The starting design was a 77-residue helical minibinder set against peptide deformylase from Deinococci. Every structure and binding effect described here was predicted by computation, not measured.

Target sequence: MILPIRLFGDPILRKISSPIQVFDDNLEVLATNMIETMYHYNGVGLAAPQIGLGKSIFIAIEPKDSEETQEQEDAKEPETIAEKREAFGILKEHVIINPKIVSRSGEALGLEGCLSLPALTAENVERAESIVLEFQNIKGQKETIAASGYFARIIQHEYDHLKGRLFFERLSLEQKKEFLETNRQDLAEFQREAKAMLKELKQKPQNFHIS

Starting design: ETVHERHIRLALERMKQALLEGDFKEAEEFYRSVMVHDLPALKAYLKRLLKDPELSPEQKRVAQRFLRSARRDRHPS

Folding the sequences together gives this model.
Amino acid sequence: MILPIRLFGDPILRKISSPIQVFDDNLEVLATNMIETMYHYNGVGLAAPQIGLGKSIFIAIEPKDSEETQEQEDAKEPETIAEKREAFGILKEHVIINPKIVSRSGEALGLEGCLSLPALTAENVERAESIVLEFQNIKGQKETIAASGYFARIIQHEYDHLKGRLFFERLSLEQKKEFLETNRQDLAEFQREAKAMLKELKQKPQNFHIS
Amino acid sequence: ETVHERHIRLALERMKQALLEGDFKEAEEFYRSVMVHDLPALKAYLKRLLKDPELSPEQKRVAQRFLRSARRDRHPS
């Protein structure tokens, strides 16, 4: 099922997410729907606050190591999850629950965007080059990932969502000011759209059944 | 048309308008924005621009460069 994406201005995006305590079939359904939603919007990650749930779960794509694609001039763009996995060079989708970054090293600046801020991006978003992440998988078992580069960037972006932080907060103070000024009109529109979505949701509330 | 689809469409239209005005820096900013948010939509739109009679040869050369870069980029942000 494709879930509605919460937009900039929705208070859920600023809340600190709570841990998931119960690892049941409802959680597996949620993870499946989040993966489908992420692929539908051609995202590389998705955190639960972005679909209206203040719980500590996100999806992150791990890219394959360097691979060049050969594309014919009139080739169709990928439509299915399987086609997108192949076309985007995706090794694996990770379901990351109750994460904690326990180690950070190095620094990198990079280009980021967010499904909750459609069509907006910022260059020079500051992240650690490498991280070590402890988390629970979908069965509640403890796992550890050592990540670097782009994969580490994806994880840190989604981790920030669980802490109520958006990617432009990782810019320098001057670049953050410029981002907010340049995008003032779009951000105001997202806030109006977020308010309209919240009004509609009060009439038809979501219930994910996650404990 | 979802909110996301509308904003992607508007960004693509702004990229085209920037090309038509010769503002290739602004065009590249929108190109990178859509590359991050919807690489398939970007590639499809660029293929159409290469056939668009409104664009000059120079503007089509810039669009072609964008398309070649989009075809090599496996990691949309």

Helix 1 of the binder lay against target Pro118 and Ala119, with its Arg6 and Arg14 reaching an acidic target helix. Helix 2 covered target Leu111 and hydrogen-bonded to the backbone of Ala119 and Leu120. On helix 3, binder Lys43 and Lys47 paired with target Glu71 and Glu77, while the binder's C-terminal tail rested on target Tyr150. This design was the first baseline.

## Variant 1: positions 6, 38 and 44

R6A+D38A+A44M came out far behind in the prediction. Alanine removed the salt bridges from binder Arg6 to target Glu189 and Glu193, and the hydrogen bond from binder Asp38 to target Asn42. Met44, on helix 3, found no lasting partner. The lost polar contacts may have contributed, but no substitution was tested alone.

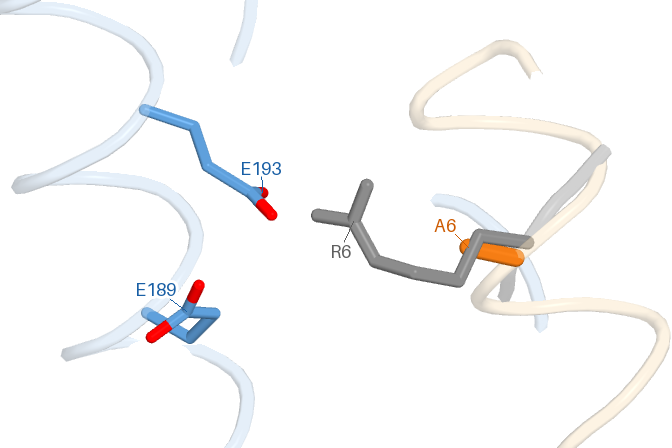
R6A beside target Glu189 and Glu193, with the old side chain gray, the new one orange and target residues blue. Each close-up shows one of several predicted models, with close polar atoms joined by dashes; the description keeps to bonds found in a majority of the models.

## Variant 2: position 35

M35F was predicted to strengthen binding and became the baseline. On helix 2, Met35 had only grazed target Leu111, and phenylalanine made no stable contact, so local contacts did not explain the gain. Elsewhere, binder Val3 gained packing against target Phe190, and binder His7 a hydrogen bond to target Glu189.

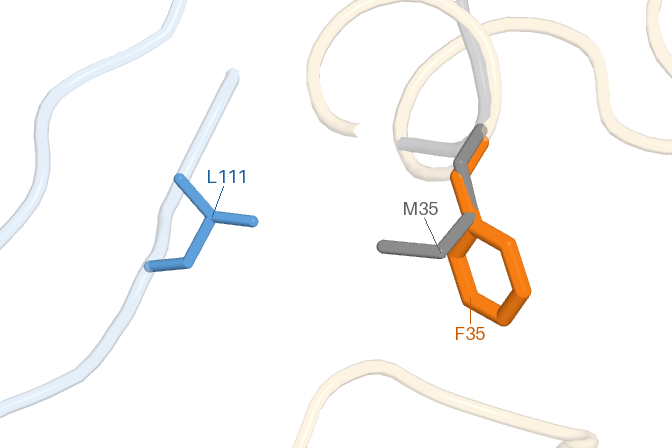
M35F near target Leu111.

## Variant 3: positions 32 and 33

With R32I+S33N, predicted binding was much weaker. On helix 2, Ile32 kept arginine's contact with target Leu111 but could not form its salt bridge to Glu123. Binder Asn33 retained serine's hydrogen bond to the target Ala119 backbone and added one to Thr121. These mixed changes did not readily explain so large a drop.

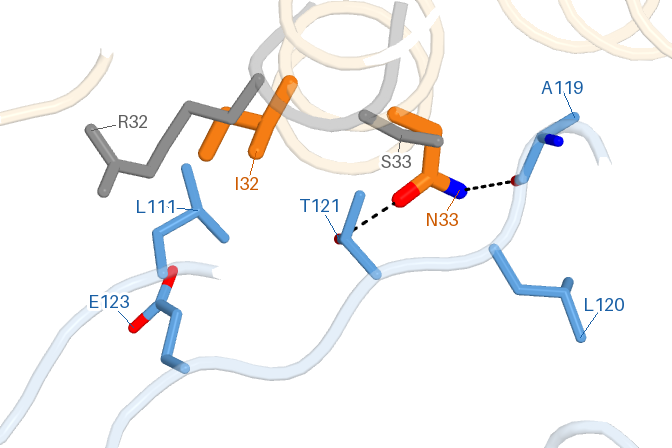
R32I and S33N with target Leu111, Ala119, Thr121 and Glu123.

## Variant 4: positions 40 and 74

P40G+R74Y made the modelled interaction much weaker. Pro40, on helix 3, had nestled against target Asn42, Glu77, Pro78 and Phe88, whereas glycine merely brushed Glu77. In the tail, Tyr74 stayed against target Phe88 but lost arginine's hydrogen bond to Thr69 and contact with Gly89. Either change could have mattered in this pose.

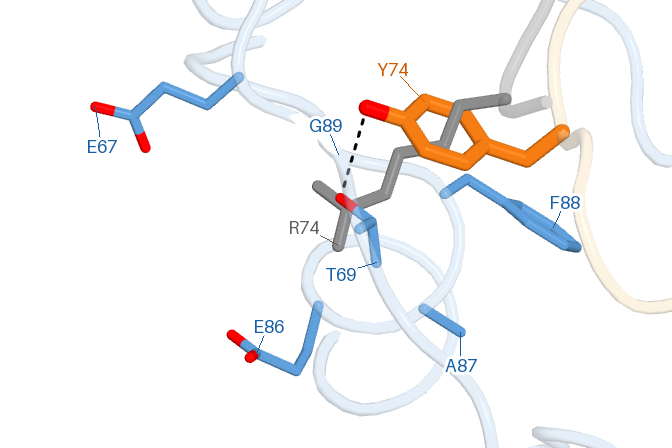
R74Y among target Thr69, Phe88 and Gly89.

## Variant 5: positions 8 and 74

The I8Y+R74N variant was predicted to bind more weakly. On helix 1, the larger Tyr8 reached target Pro118 as well as Ala119, which isoleucine already touched. The short Asn74 lost the binder's hold on target Thr69, Phe88 and Gly89, which may have outweighed the added packing.

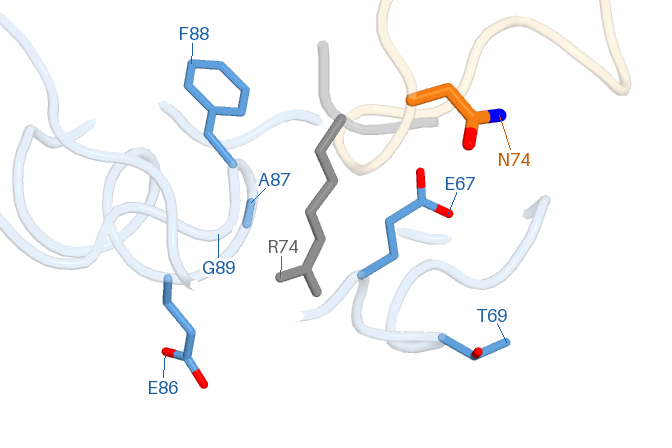
R74N with target Thr69, Phe88 and Gly89.

## Variant 6: positions 40, 75 and 76

P40A+H75R+P76V fell far behind the baseline in the prediction. Of proline's partners, binder Ala40 kept only target Phe88. Binder His75 and Pro76 had both leaned on target Tyr150, but Arg75 turned to target Glu67 and Val76 scarcely reached the tyrosine. Looser packing at both sites was a plausible cause.

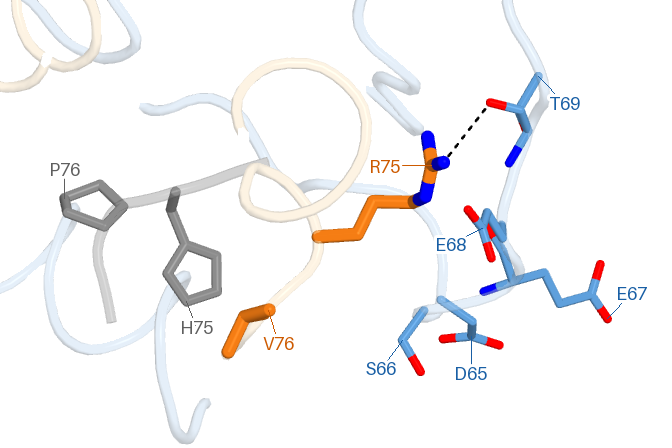
H75R and P76V near target Asp65 through Thr69, with the old binder laid onto the new pose.

## Variant 7: positions 29, 33 and 77

E29R+S33N+S77M came out ahead in the prediction and was carried forward. Where binder Ser77 had no lasting contact, methionine packed against target Glu112, Tyr150, Ile154 and His157, a pocket suited to a long, flexible nonpolar side chain. Binder Asn33 extended serine's hydrogen bonding from target Ala119 to Thr121. Binder Arg29, replacing an unengaged glutamate, only skimmed target Thr182 and Asn183. The gain could not be assigned to any one substitution.

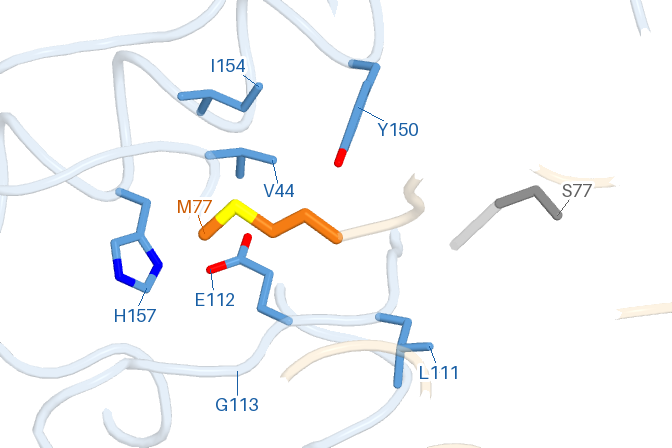
S77M among target Glu112, Tyr150, Ile154 and His157, with the old binder laid onto the new pose.

## Variant 8: positions 73 and 77

D73Y+M77Q left predicted binding about the same, and the baseline stayed. Binder Gln77 gave up methionine's pocket contacts, while Tyr73 packed against target Glu68, where aspartate had brought like charges together. Relief of that repulsion, along with new packing by binder Pro76, may have offset the loss.

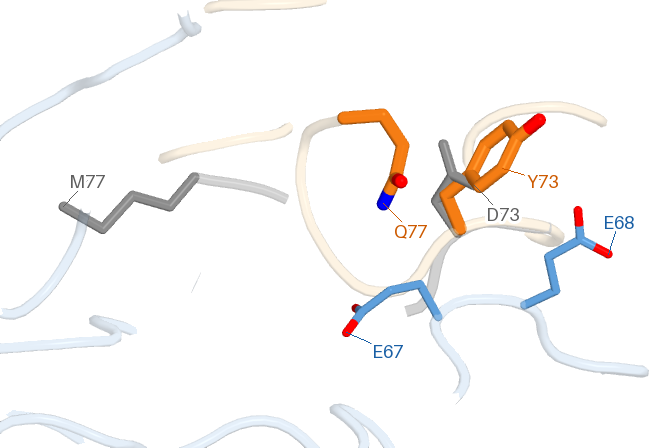
D73Y and M77Q with target Glu67 and Glu68, the old binder laid onto the new pose.

## Variant 9: positions 32 and 38

R32N+D38L was predicted to weaken binding greatly. Binder Asn32 reduced the salt bridge with target Glu123 to a hydrogen bond. In the loop after helix 2, Leu38 traded aspartate's hydrogen bond to target Asn42 for packing against Phe88. Neighbouring binder His37 lost its bond to the target Leu120 backbone, suggesting a disturbance beyond the substituted side chains.

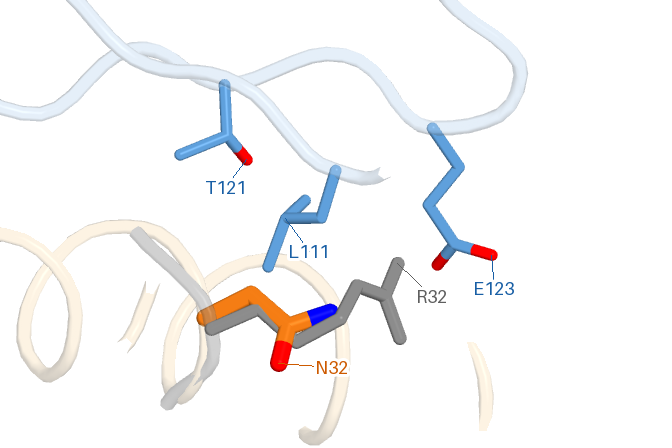
R32N beside target Leu111, Thr121 and Glu123.

## Variant 10: positions 35 and 40

With F35M+P40G, the modelled interaction got stronger, and this variant became the baseline. Neither residue at binder position 35 held a target contact, and Gly40 surrendered nearly all of proline's packing. The pose shifted, however: binder Arg72 formed salt bridges with target Glu71 and Glu77, while binder Asp38 let go of target Asn42. Glycine's flexibility may have allowed the move. Since P40G was also part of variant 4, its value probably depended on the surrounding sequence.

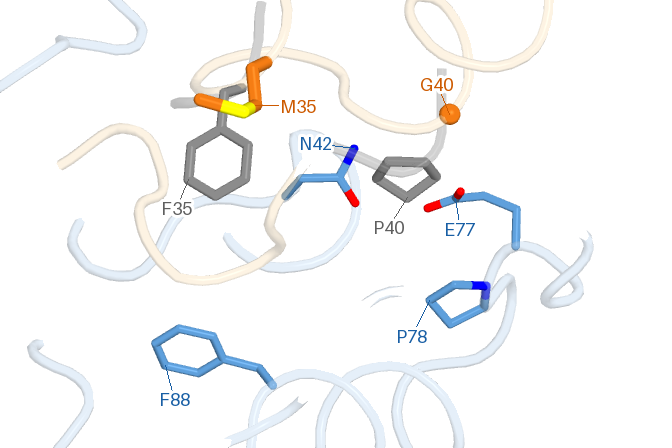
P40G and F35M with target Asn42, Glu77, Pro78 and Phe88.

## Variant 11: positions 6 and 37

R6E+H37F came out about level in the prediction and was not kept. Binder Glu6 replaced a salt bridge to target Glu193 with a like-charge approach. Binder Phe37 lost histidine's hydrogen bonds to the target Ala119 and Leu120 backbone, but spread its packing to Gly113, Cys114 and Leu115. The broader nonpolar contact may have balanced the polar losses.

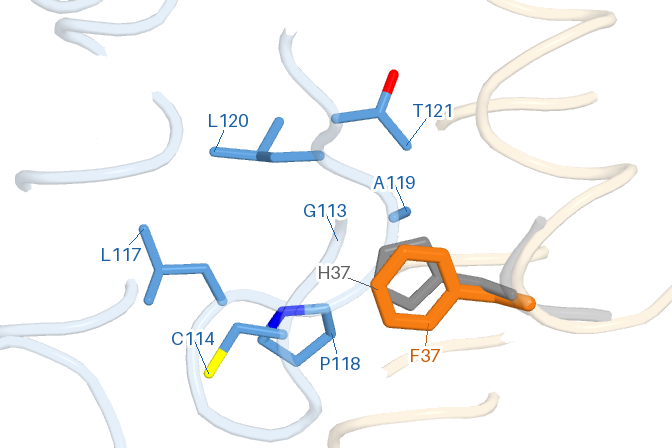
H37F against target Gly113, Cys114, Pro118, Ala119 and Leu120.

## Variant 12: positions 7, 32 and 68

Predicted binding hardly moved with H7F+R32I+R68K, so the baseline stood. Binder Phe7 kept histidine's packing against target Pro118, Glu189 and Phe190 without the hydrogen bond to Glu193. Binder Ile32 again lost the salt bridge to target Glu123, and Lys68 on helix 4, like arginine, only grazed target Glu73. Neither lost polar contact appeared essential here.

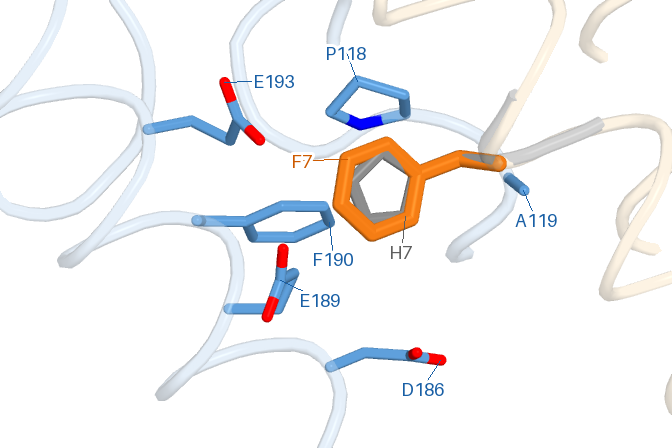
H7F among target Pro118, Glu189, Phe190 and Glu193.

## Variant 13: positions 47, 72 and 76

The K47N+R72Y+P76Y variant was predicted to bind far more weakly. Binder Asn47 lost lysine's salt bridge to target Asp74 and hydrogen bond to the Glu73 backbone. Binder Tyr72 offered a hydrogen bond to target Glu77 in place of salt bridges to Glu71 and Glu77. Binder Tyr76 kept proline's contacts and added target Tyr41. Removing positive charge beside the acidic loop was thus the likeliest cause.

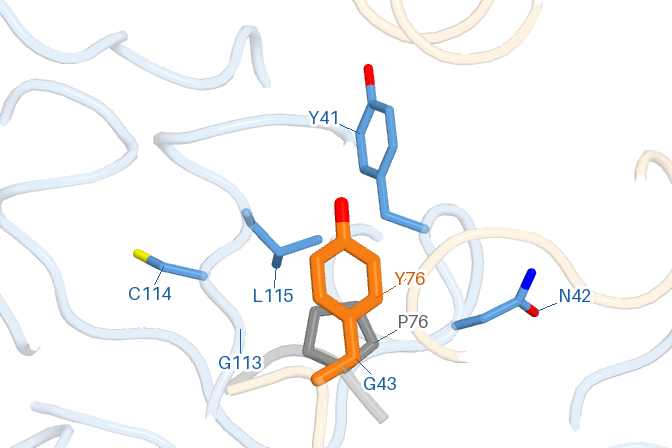
P76Y with target Tyr41, Gly43, Cys114 and Leu115.

## Variant 14: positions 32 and 70

R32H+A70Y left the modelled interaction essentially unchanged and was not carried forward. Binder His32 lost arginine's contacts with target Leu111 and Glu123. In the tail, Ala70 had brushed target Glu71, and tyrosine found no steady partner. Binder Arg32 again seemed dispensable in this pose.

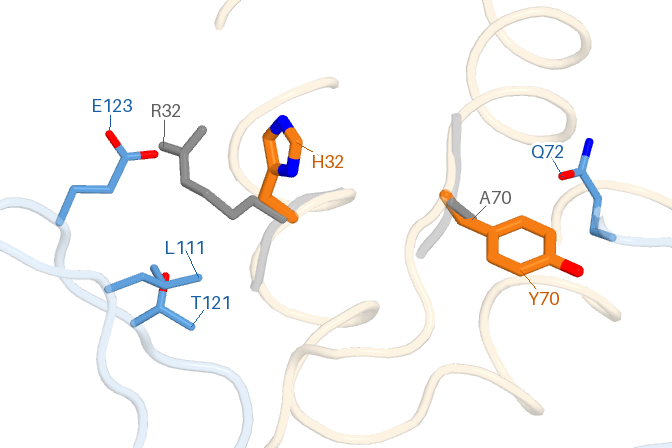
R32H and A70Y with target Gln72, Leu111, Thr121 and Glu123.

## Variant 15: positions 38 and 68

For D38P+R68L, predicted binding was much weaker. Direct contacts explained little: binder Asp38 had no steady partner by then, proline just reached target Asn42 and Glu77, and binder Leu68 lost only a glancing contact with target Glu73. Proline may have distorted the loop after helix 2, since binder Arg32 and Val36 came away from target Leu111.

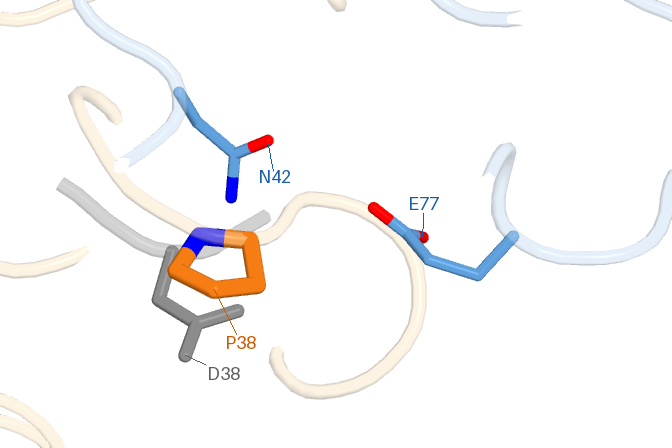
D38P near target Asn42 and Glu77.

## The final design and what the target favors

Variant 10 was the best overall and was predicted to bind far more tightly than the start. It carried E29R+S33N+P40G+S77M, with position 35 back at methionine.

Final design: ETVHERHIRLALERMKQALLEGDFKEAERFYRNVMVHDLGALKAYLKRLLKDPELSPEQKRVAQRFLRSARRDRHPM

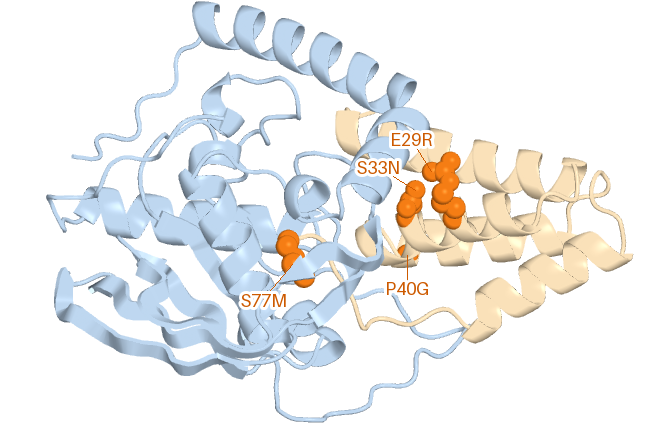
The final complex, with the target pale blue, the binder pale orange and side chains that differ from the start as orange spheres.

The predictions favored positive side chains facing the target's acidic Glu71 to Glu77 loop, supplied by binder Lys43, Lys47 and Arg72. Along target Pro118 to Thr121, they favored a design with a hydrogen-bonding Asn33, nonpolar Ile8 and Val36, and rings at binder positions 7 and 37, where histidine or phenylalanine served in the combinations tried. In the tail, binder Pro76 and Met77 made backbone hydrogen bonds to target Val44 and Gly113, respectively, and the methionine filled the pocket by target Tyr150 and Ile154, although glutamine was tolerated alongside D73Y in the earlier pose.

The predictions argued against stripping positive charge from binder positions 47 and 72, or replacing binder Asp38 or Arg74, though all of that evidence came from combined substitutions. Binder Arg6 and Arg32 looked replaceable in the final pose, and Gly40 was favored in only one of its two settings, so these preferences may not survive a change of pose.